Scientist: The target is a phage protein from Gemmataceae, with this sequence: MRPRYLHQEFDRCLLSLDGHDYPTEYRWLRAHGFKGLTPWHCLDDASVAAGWRREFAAEAGGGSIPVRDILPFAYAQHTDDVAGFVVSGGTVTPQVCVAHLTWSGKPEEPGWPSCVLFPGVWDWFRAACAESQEWCSPEELTDLTDNIMD

The starting binder is: SDAAERFALLKEQYKALFRFVDANGKKFRKQATSKESRRLLREFFEALTKFTDAWKRDLDSNSEEDVDEIEEALFEVLDALNEFLDAIEREQA

A model of the two together, with the target as the first chain:
Amino acid sequence: MRPRYLHQEFDRCLLSLDGHDYPTEYRWLRAHGFKGLTPWHCLDDASVAAGWRREFAAEAGGGSIPVRDILPFAYAQHTDDVAGFVVSGGTVTPQVCVAHLTWSGKPEEPGWPSCVLFPGVWDWFRAACAESQEWCSPEELTDLTDNIMD
Amino acid sequence: SDAAERFALLKEQYKALFRFVDANGKKFRKQATSKESRRLLREFFEALTKFTDAWKRDLDSNSEEDVDEIEEALFEVLDALNEFLDAIEREQA
Repeated sequence: MRPRYLHQEFDRCLLSLDGHDYPTEYRWLRAHGFKGLTPWHCLDDASVAAGWRREFAAEAGGGSIPVRDILPFAYAQHTDDVAGFVVSGGTVTPQVCVAHLTWSGKPEEPGWPSCVLFPGVWDWFRAACAESQEWCSPEELTDLTDNIMD
Repeated sequence: SDAAERFALLKEQYKALFRFVDANGKKFRKQATSKESRRLLREFFEALTKFTDAWKRDLDSNSEEDVDEIEEALFEVLDALNEFLDAIEREQA
């Protein structure tokens, strides 16, 4: 019998990528059913996550941001933002980078892409909760659930 | 190589689309006040997600089939955007 708290689809979660394991705290969130909070969606397709990693590395290669590599775990589809664990010296660290890639940068703004750093996934999660509060409304909840009822 | 040229064109369209979304996304959410316009906006963002996913899977592909998939997803995004904008125009008339 599976524990009551264990996410029924935990075995389908993306918990490693390119030979790296995702940090324990992220695995903990996924085990408890975290799949995202509007606008954030956890990445569960390895080829998509690897694609985000490659594109981040290509944009970071110019030296415009302090992070060179990430292990992506979430995407904010409304803003072209990706969240990933900072990879340093071939090792996945607990630090989280949220990057806004040049794809959506304004042409006249130097220094894209940009990033925001968090000490760990819990700090990112708190920020994601605050962001999701701006989305939260009866109308948005109805829209989110209509496909289930129809 | 033909696929590579088509891919490069789609990359410029990707960039332009996301610059547009970045500039207008918050405004669109505020303008979508009816059930129909909210549904159409959701369908637009879902199409945008499919396009982004296809793009990330196929970023370095030279396959005509993979580039066709990305292009089809882009057409779906543009169709969904036009439906949403038409609805907004009707509702604000």

Colleague: Every structure and outcome we discuss is a computational prediction, not a measurement.

Scientist: How does changing the binder's arginine 29 to phenylalanine alter the way it recognises the target?

Colleague: Predicted recognition worsens sharply. In helix 1, Arg29 lies against target Trp135 and forms a salt bridge with Glu140. The variant has no reliable bound pose, so I can only infer that a rigid, uncharged ring poorly replaces a long, positive side chain beside this acidic patch.

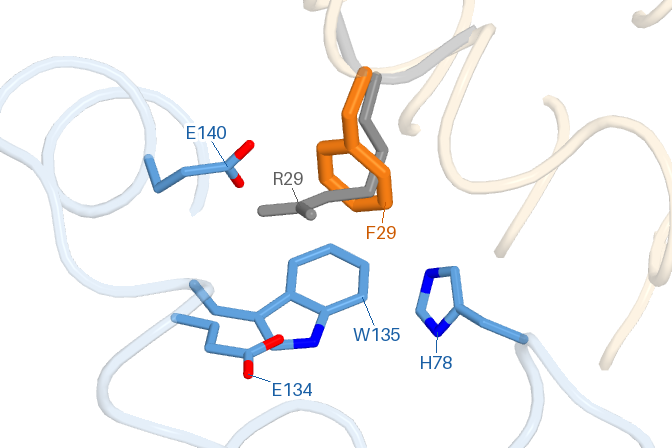
Arginine 29 to phenylalanine, overlaid on the template's pose, with the old side chain gray, the new one orange, and target His78, Glu134, Trp135 and Glu140 blue. Here and below, any dashes link polar atoms that lie close in one sampled model; the discussion ignores those that don't recur across predictions.

Scientist: What does arginine 19 to glutamate mean for target engagement?

Colleague: Probably much weaker engagement. Arg19, also in helix 1, rests against target Gly105 and Pro107, and with glutamate the binder cannot be placed with confidence. Reversing the charge may be unfavourable near an acidic target, although Arg19 has no salt bridge to lose.

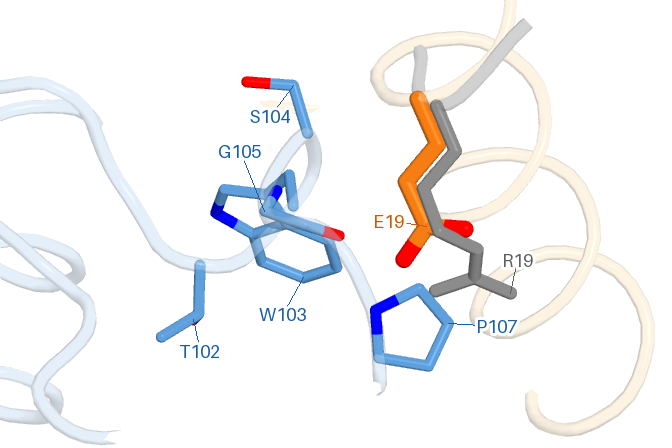
Arginine 19 to glutamate, overlaid on the template's pose, near target Trp103, Gly105 and Pro107.

Scientist: Would lysine 56 to tyrosine hurt how this binder sticks?

Colleague: No, the prediction is for no real effect, so the template stays. From helix 2, Lys56 touches target Val48, Gly51 and Trp52 and pairs with Glu55. Tyrosine gives up that charge pair but contacts all four residues, while binder Arg42 gains a salt bridge to target Asp143. The gains may offset the loss.

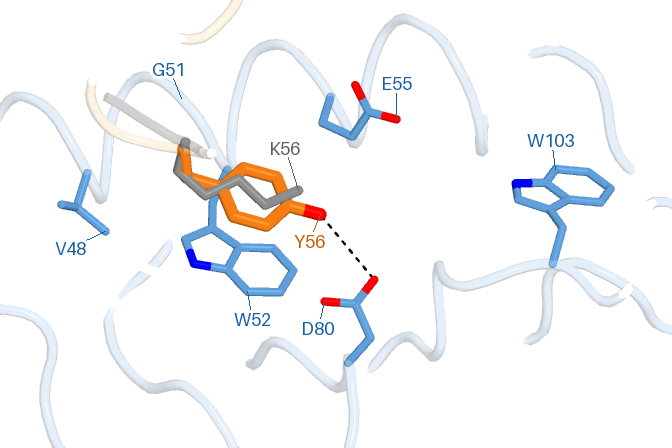
Lysine 56 to tyrosine, with target Val48, Gly51, Trp52 and Glu55.

Scientist: How do lysine 11 to isoleucine and phenylalanine 18 to tyrosine together alter recognition?

Colleague: Recognition is predicted to worsen. In the template, these helix 1 residues meet target Trp103 and Ser104, respectively. Isoleucine is shorter than lysine and uncharged, and tyrosine adds a hydroxyl that needs accommodating. The variant's pose is uncertain, and neither change can be blamed alone.

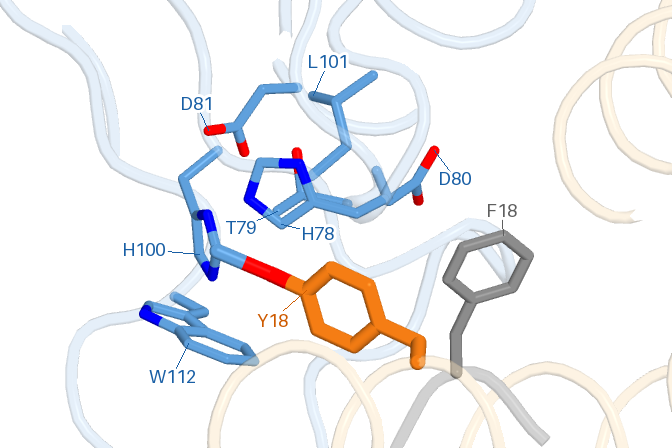
Phenylalanine 18 to tyrosine, near target His78, Thr79 and Asp80.

Scientist: Predict the consequence of tyrosine 14 to isoleucine for engagement.

Colleague: I expect far weaker engagement. Tyr14 in helix 1 hydrogen-bonds to target Asp80 and leans on Trp103. Isoleucine has neither the hydroxyl nor the ring's reach, which may be why no convincing complex emerges.

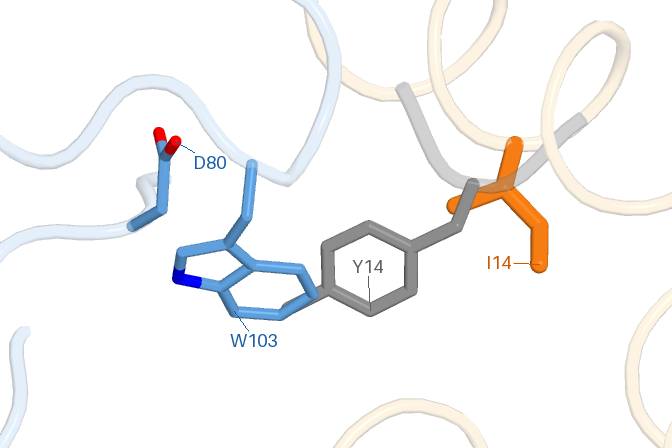
Tyrosine 14 to isoleucine, with target Asp80 and Trp103.

Scientist: Would arginine 29 to glutamine, along with arginine 38 to methionine, hurt binding?

Colleague: Yes, it's predicted to hurt badly. Arg29 pairs with target Glu140, while Arg38 in helix 2 touches target Glu139 and pairs with Asp143. Both replacements are neutral, and the binder finds no dependable pose. This acidic helix seems to favour positive partners, though I can't separate the two changes.

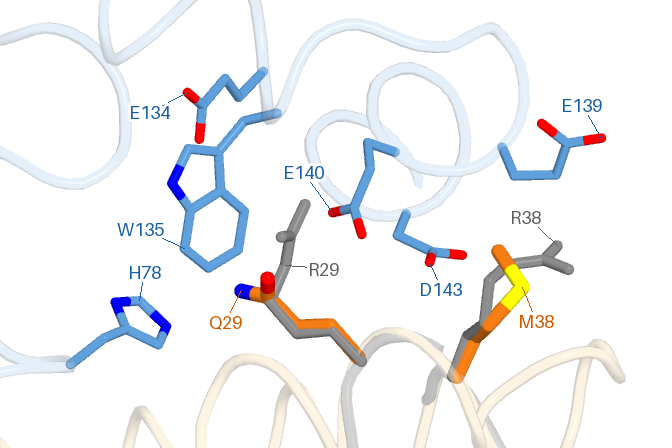
Arginine 29 to glutamine and arginine 38 to methionine, overlaid on the template's pose, near target Trp135, Glu139, Glu140 and Asp143.

Scientist: What does phenylalanine 18 to lysine do to recognition?

Colleague: Modelled recognition improves greatly, and this variant becomes the template. Where Phe18 touches target Ser104, Lys18 hydrogen-bonds to the backbone of target Thr79 and lies against Asp80. A flexible, positive hydrogen-bond donor plausibly suits this acidic loop better than a hydrophobic ring.

Other contacts shift too. Binder Arg29 trades its salt bridge with target Glu140 for a hydrogen bond to the Glu134 backbone, so that particular bridge appears dispensable. Binder Arg42 now pairs with Glu140, and binder Leu59 reaches target Gly51.

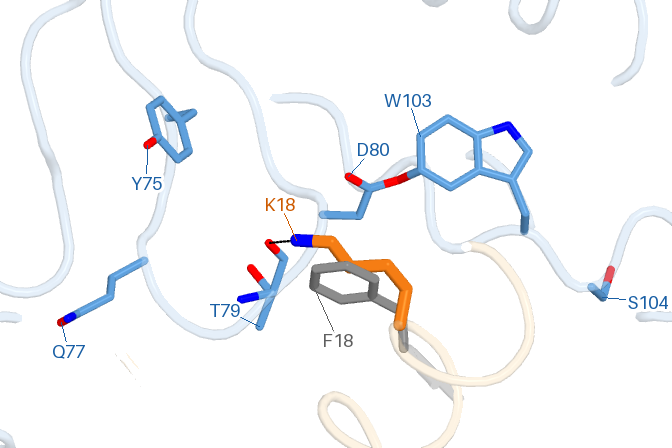
Phenylalanine 18 to lysine, with target Thr79, Asp80 and Ser104.

Scientist: What do you predict for engagement with leucine 48 to phenylalanine?

Colleague: Probably weaker engagement. Either side chain at this helix 2 position only grazes target Gln77, so the larger ring adds little. Elsewhere, binder Tyr14 and Lys18 lose their hydrogen bonds to target Asp80 and Thr79. Those losses may outweigh the salt bridges that Lys18 and Arg29 gain.

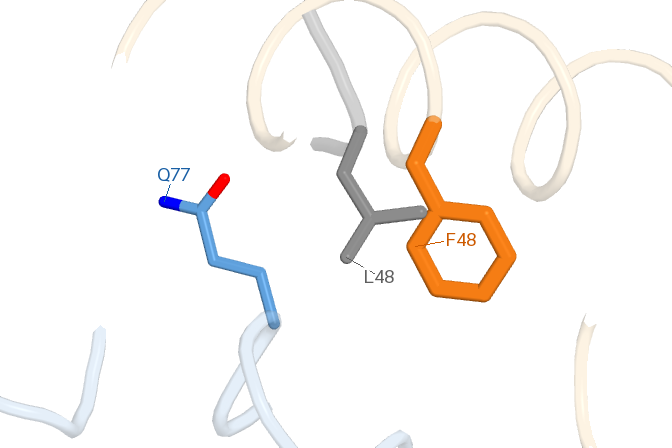
Leucine 48 to phenylalanine, beside target Gln77.

Scientist: Would lysine 26 to leucine hurt how the binder sticks?

Colleague: No, by the predictions it should help, and Leu26 joins the template. Lys26 in helix 1 only brushes target Glu134, whereas leucine settles against both Glu134 and Trp135. Covering part of the tryptophan with a hydrophobic side chain is a likely benefit. Binder Arg29 also regains its salt bridge to target Glu140, and binder Asp22 meets target Thr79.

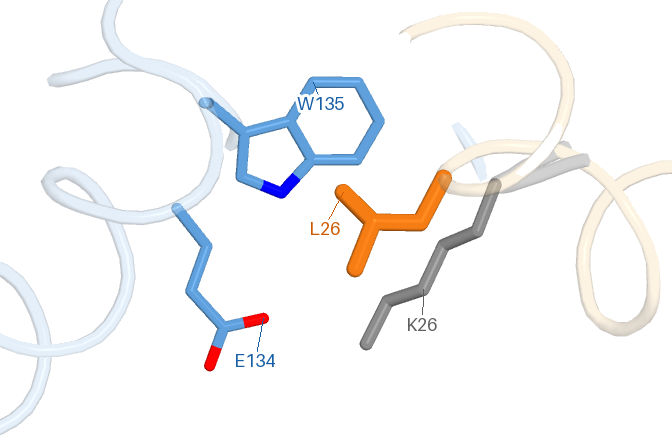
Lysine 26 to leucine, with target Glu134 and Trp135.

Scientist: How is recognition altered by leucine 26 to asparagine plus arginine 57 to lysine?

Colleague: It is computed to be much worse. The polar Asn26 keeps no lasting contact with the target, giving up leucine's packing. In helix 2, Lys57 still touches target Val48 but lacks arginine's salt bridge to Asp45, so keeping a charge doesn't guarantee keeping its partner. Binder Tyr14 also loses its hold on target Asp80. Either change, or both, could be responsible.

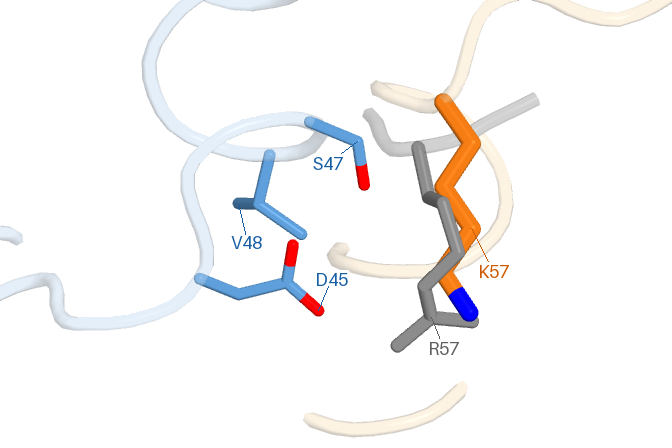
Arginine 57 to lysine, with target Asp45, Ser47 and Val48.

Scientist: Predict the consequence for engagement of valine 21 to threonine with glutamate 43 to aspartate.

Colleague: Stronger engagement is expected, and both changes enter the template. Val21 in helix 1 sits against target His78. Threonine has nearly the same shape and keeps that contact, while its hydroxyl adds a hydrogen bond to the His78 backbone. Binder Thr49 also gains contacts with target His41 and Tyr75. Position 43 in helix 2 has no consistent target partner before or after, so Thr21 is the easier change to rationalise, but no variant isolates it.

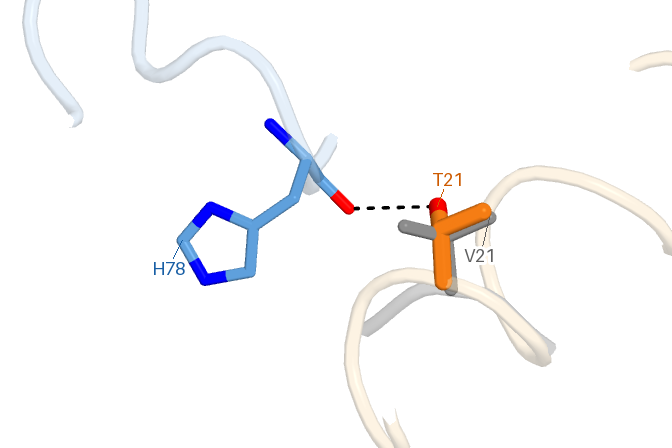
Valine 21 to threonine, beside target His78.

Scientist: Would glutamine 13 to alanine hurt binding?

Colleague: Yes, it's predicted to hurt a great deal, leaving no trustworthy pose. Yet Gln13 in helix 1 makes no persistent contact with the target, so the contacts don't explain this result.

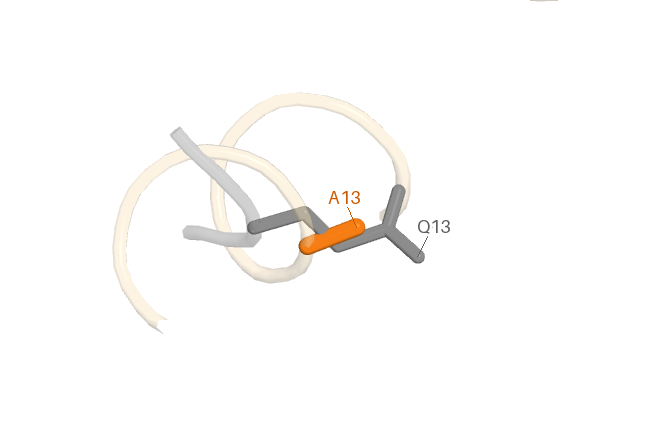
Glutamine 13 to alanine, with no target residue close enough to draw.

Scientist: How do lysine 50 to asparagine and lysine 56 to arginine affect recognition?

Colleague: Predicted recognition is essentially unchanged, and neither change is kept. Position 50 in helix 2 has no stable target contact in either form. Arg56 preserves lysine's contact with target Trp52 and its salt bridges to Glu55 and Asp80, so the two positive side chains appear to do much the same job.

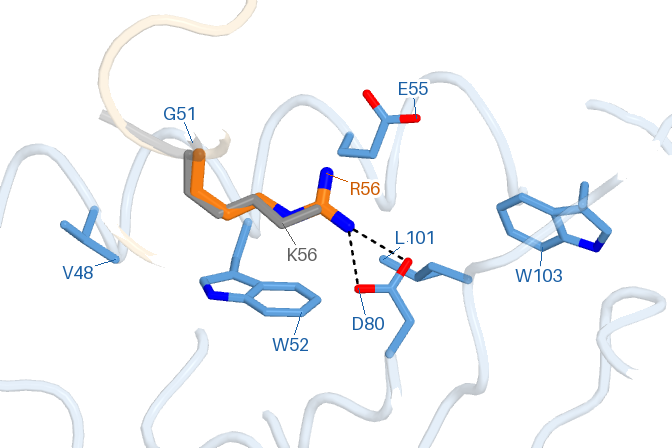
Lysine 56 to arginine, with target Trp52, Glu55 and Asp80.

Scientist: What follows for engagement from lysine 18 to histidine?

Colleague: Much weaker engagement is predicted. Histidine touches target Thr79 and Asp80 but lacks lysine's hydrogen bond to the Thr79 backbone. Binder Lys11, Arg42 and Thr49 each lose a packing contact as well. Histidine is shorter and mostly neutral, which suggests that this site rewards lysine's reach and charged tip.

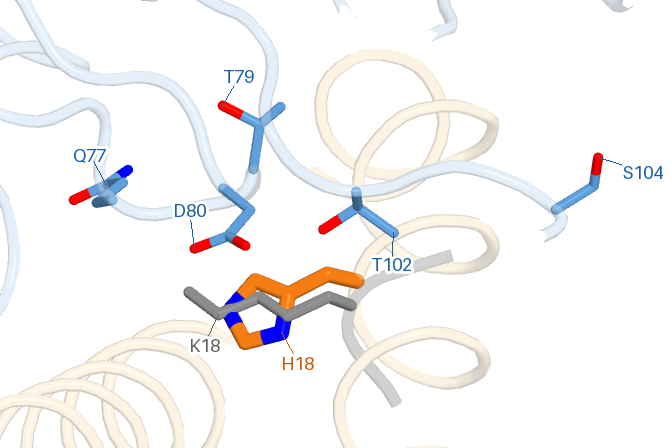
Lysine 18 to histidine, with target Gln77, Thr79 and Asp80.

Scientist: Would aspartate 22 to glutamate hurt how the binder sticks?

Colleague: No, I expect no real effect, and the template keeps Asp22. Both versions of this helix 1 residue touch target Thr79 and hydrogen-bond to His78. That bond runs from backbone to backbone, so lengthening the side chain by one carbon presumably matters little.

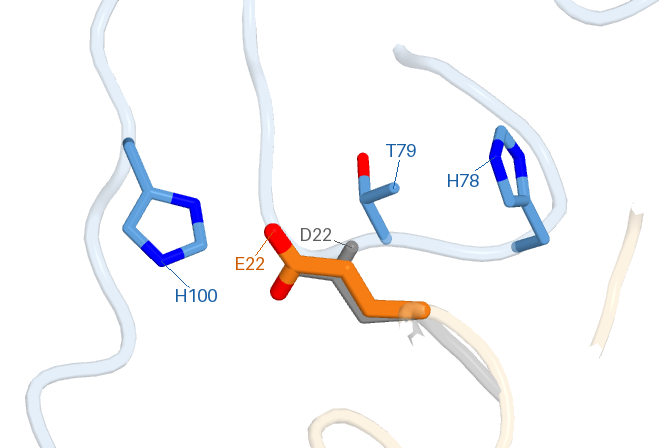
Aspartate 22 to glutamate, with target His78, Thr79 and His100.

Scientist: Which design comes out best overall?

Colleague: The one combining phenylalanine 18 to lysine, valine 21 to threonine, lysine 26 to leucine and glutamate 43 to aspartate. It is predicted to be far better than the start, with a confidently modelled interface. Its sequence is: SDAAERFALLKEQYKALKRFTDANGLKFRKQATSKESRRLLRDFFEALTKFTDAWKRDLDSNSEEDVDEIEEALFEVLDALNEFLDAIEREQA

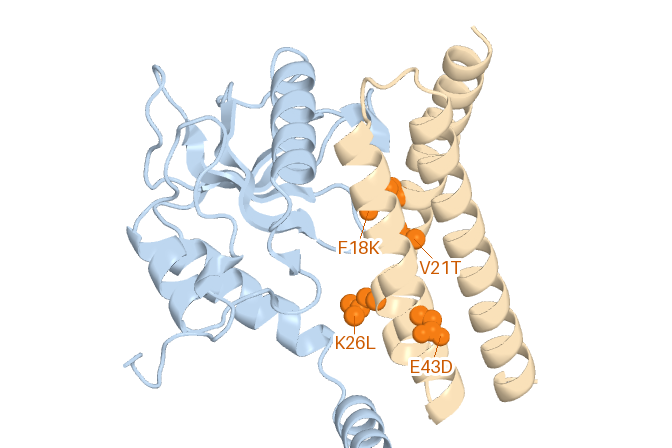
The whole final complex, with the target pale blue, the binder pale orange, and side chains that differ from the start as orange spheres.

Scientist: So what does this target want from a binder?

Colleague: At the target loop from His78 to Asp80, the predictions favour well-placed hydrogen-bond donors on helix 1: tyrosine at 14, lysine at 18 and, less certainly, threonine at 21. Beside target Trp135, they favour a hydrophobic leucine at binder position 26. Around target Glu140 and Asp143, they favour long, positive side chains, supplied by binder Arg29, Arg38 and Arg42.

At the other end of the interface, binder Lys11, Lys15 and Trp55 cover target Trp103, while binder Lys56 and Arg57 pair with target Glu55 and Asp45. Position 56 is forgiving, accepting tyrosine or arginine, and position 22 takes either acidic residue.

The predictions argue against neutralising the arginines facing the acidic helix, putting glutamate at 19 or isoleucine at 14, or placing a ring at 18 or 48. They also favour leaving Gln13 alone, since a residue without a steady target contact is not necessarily free to change.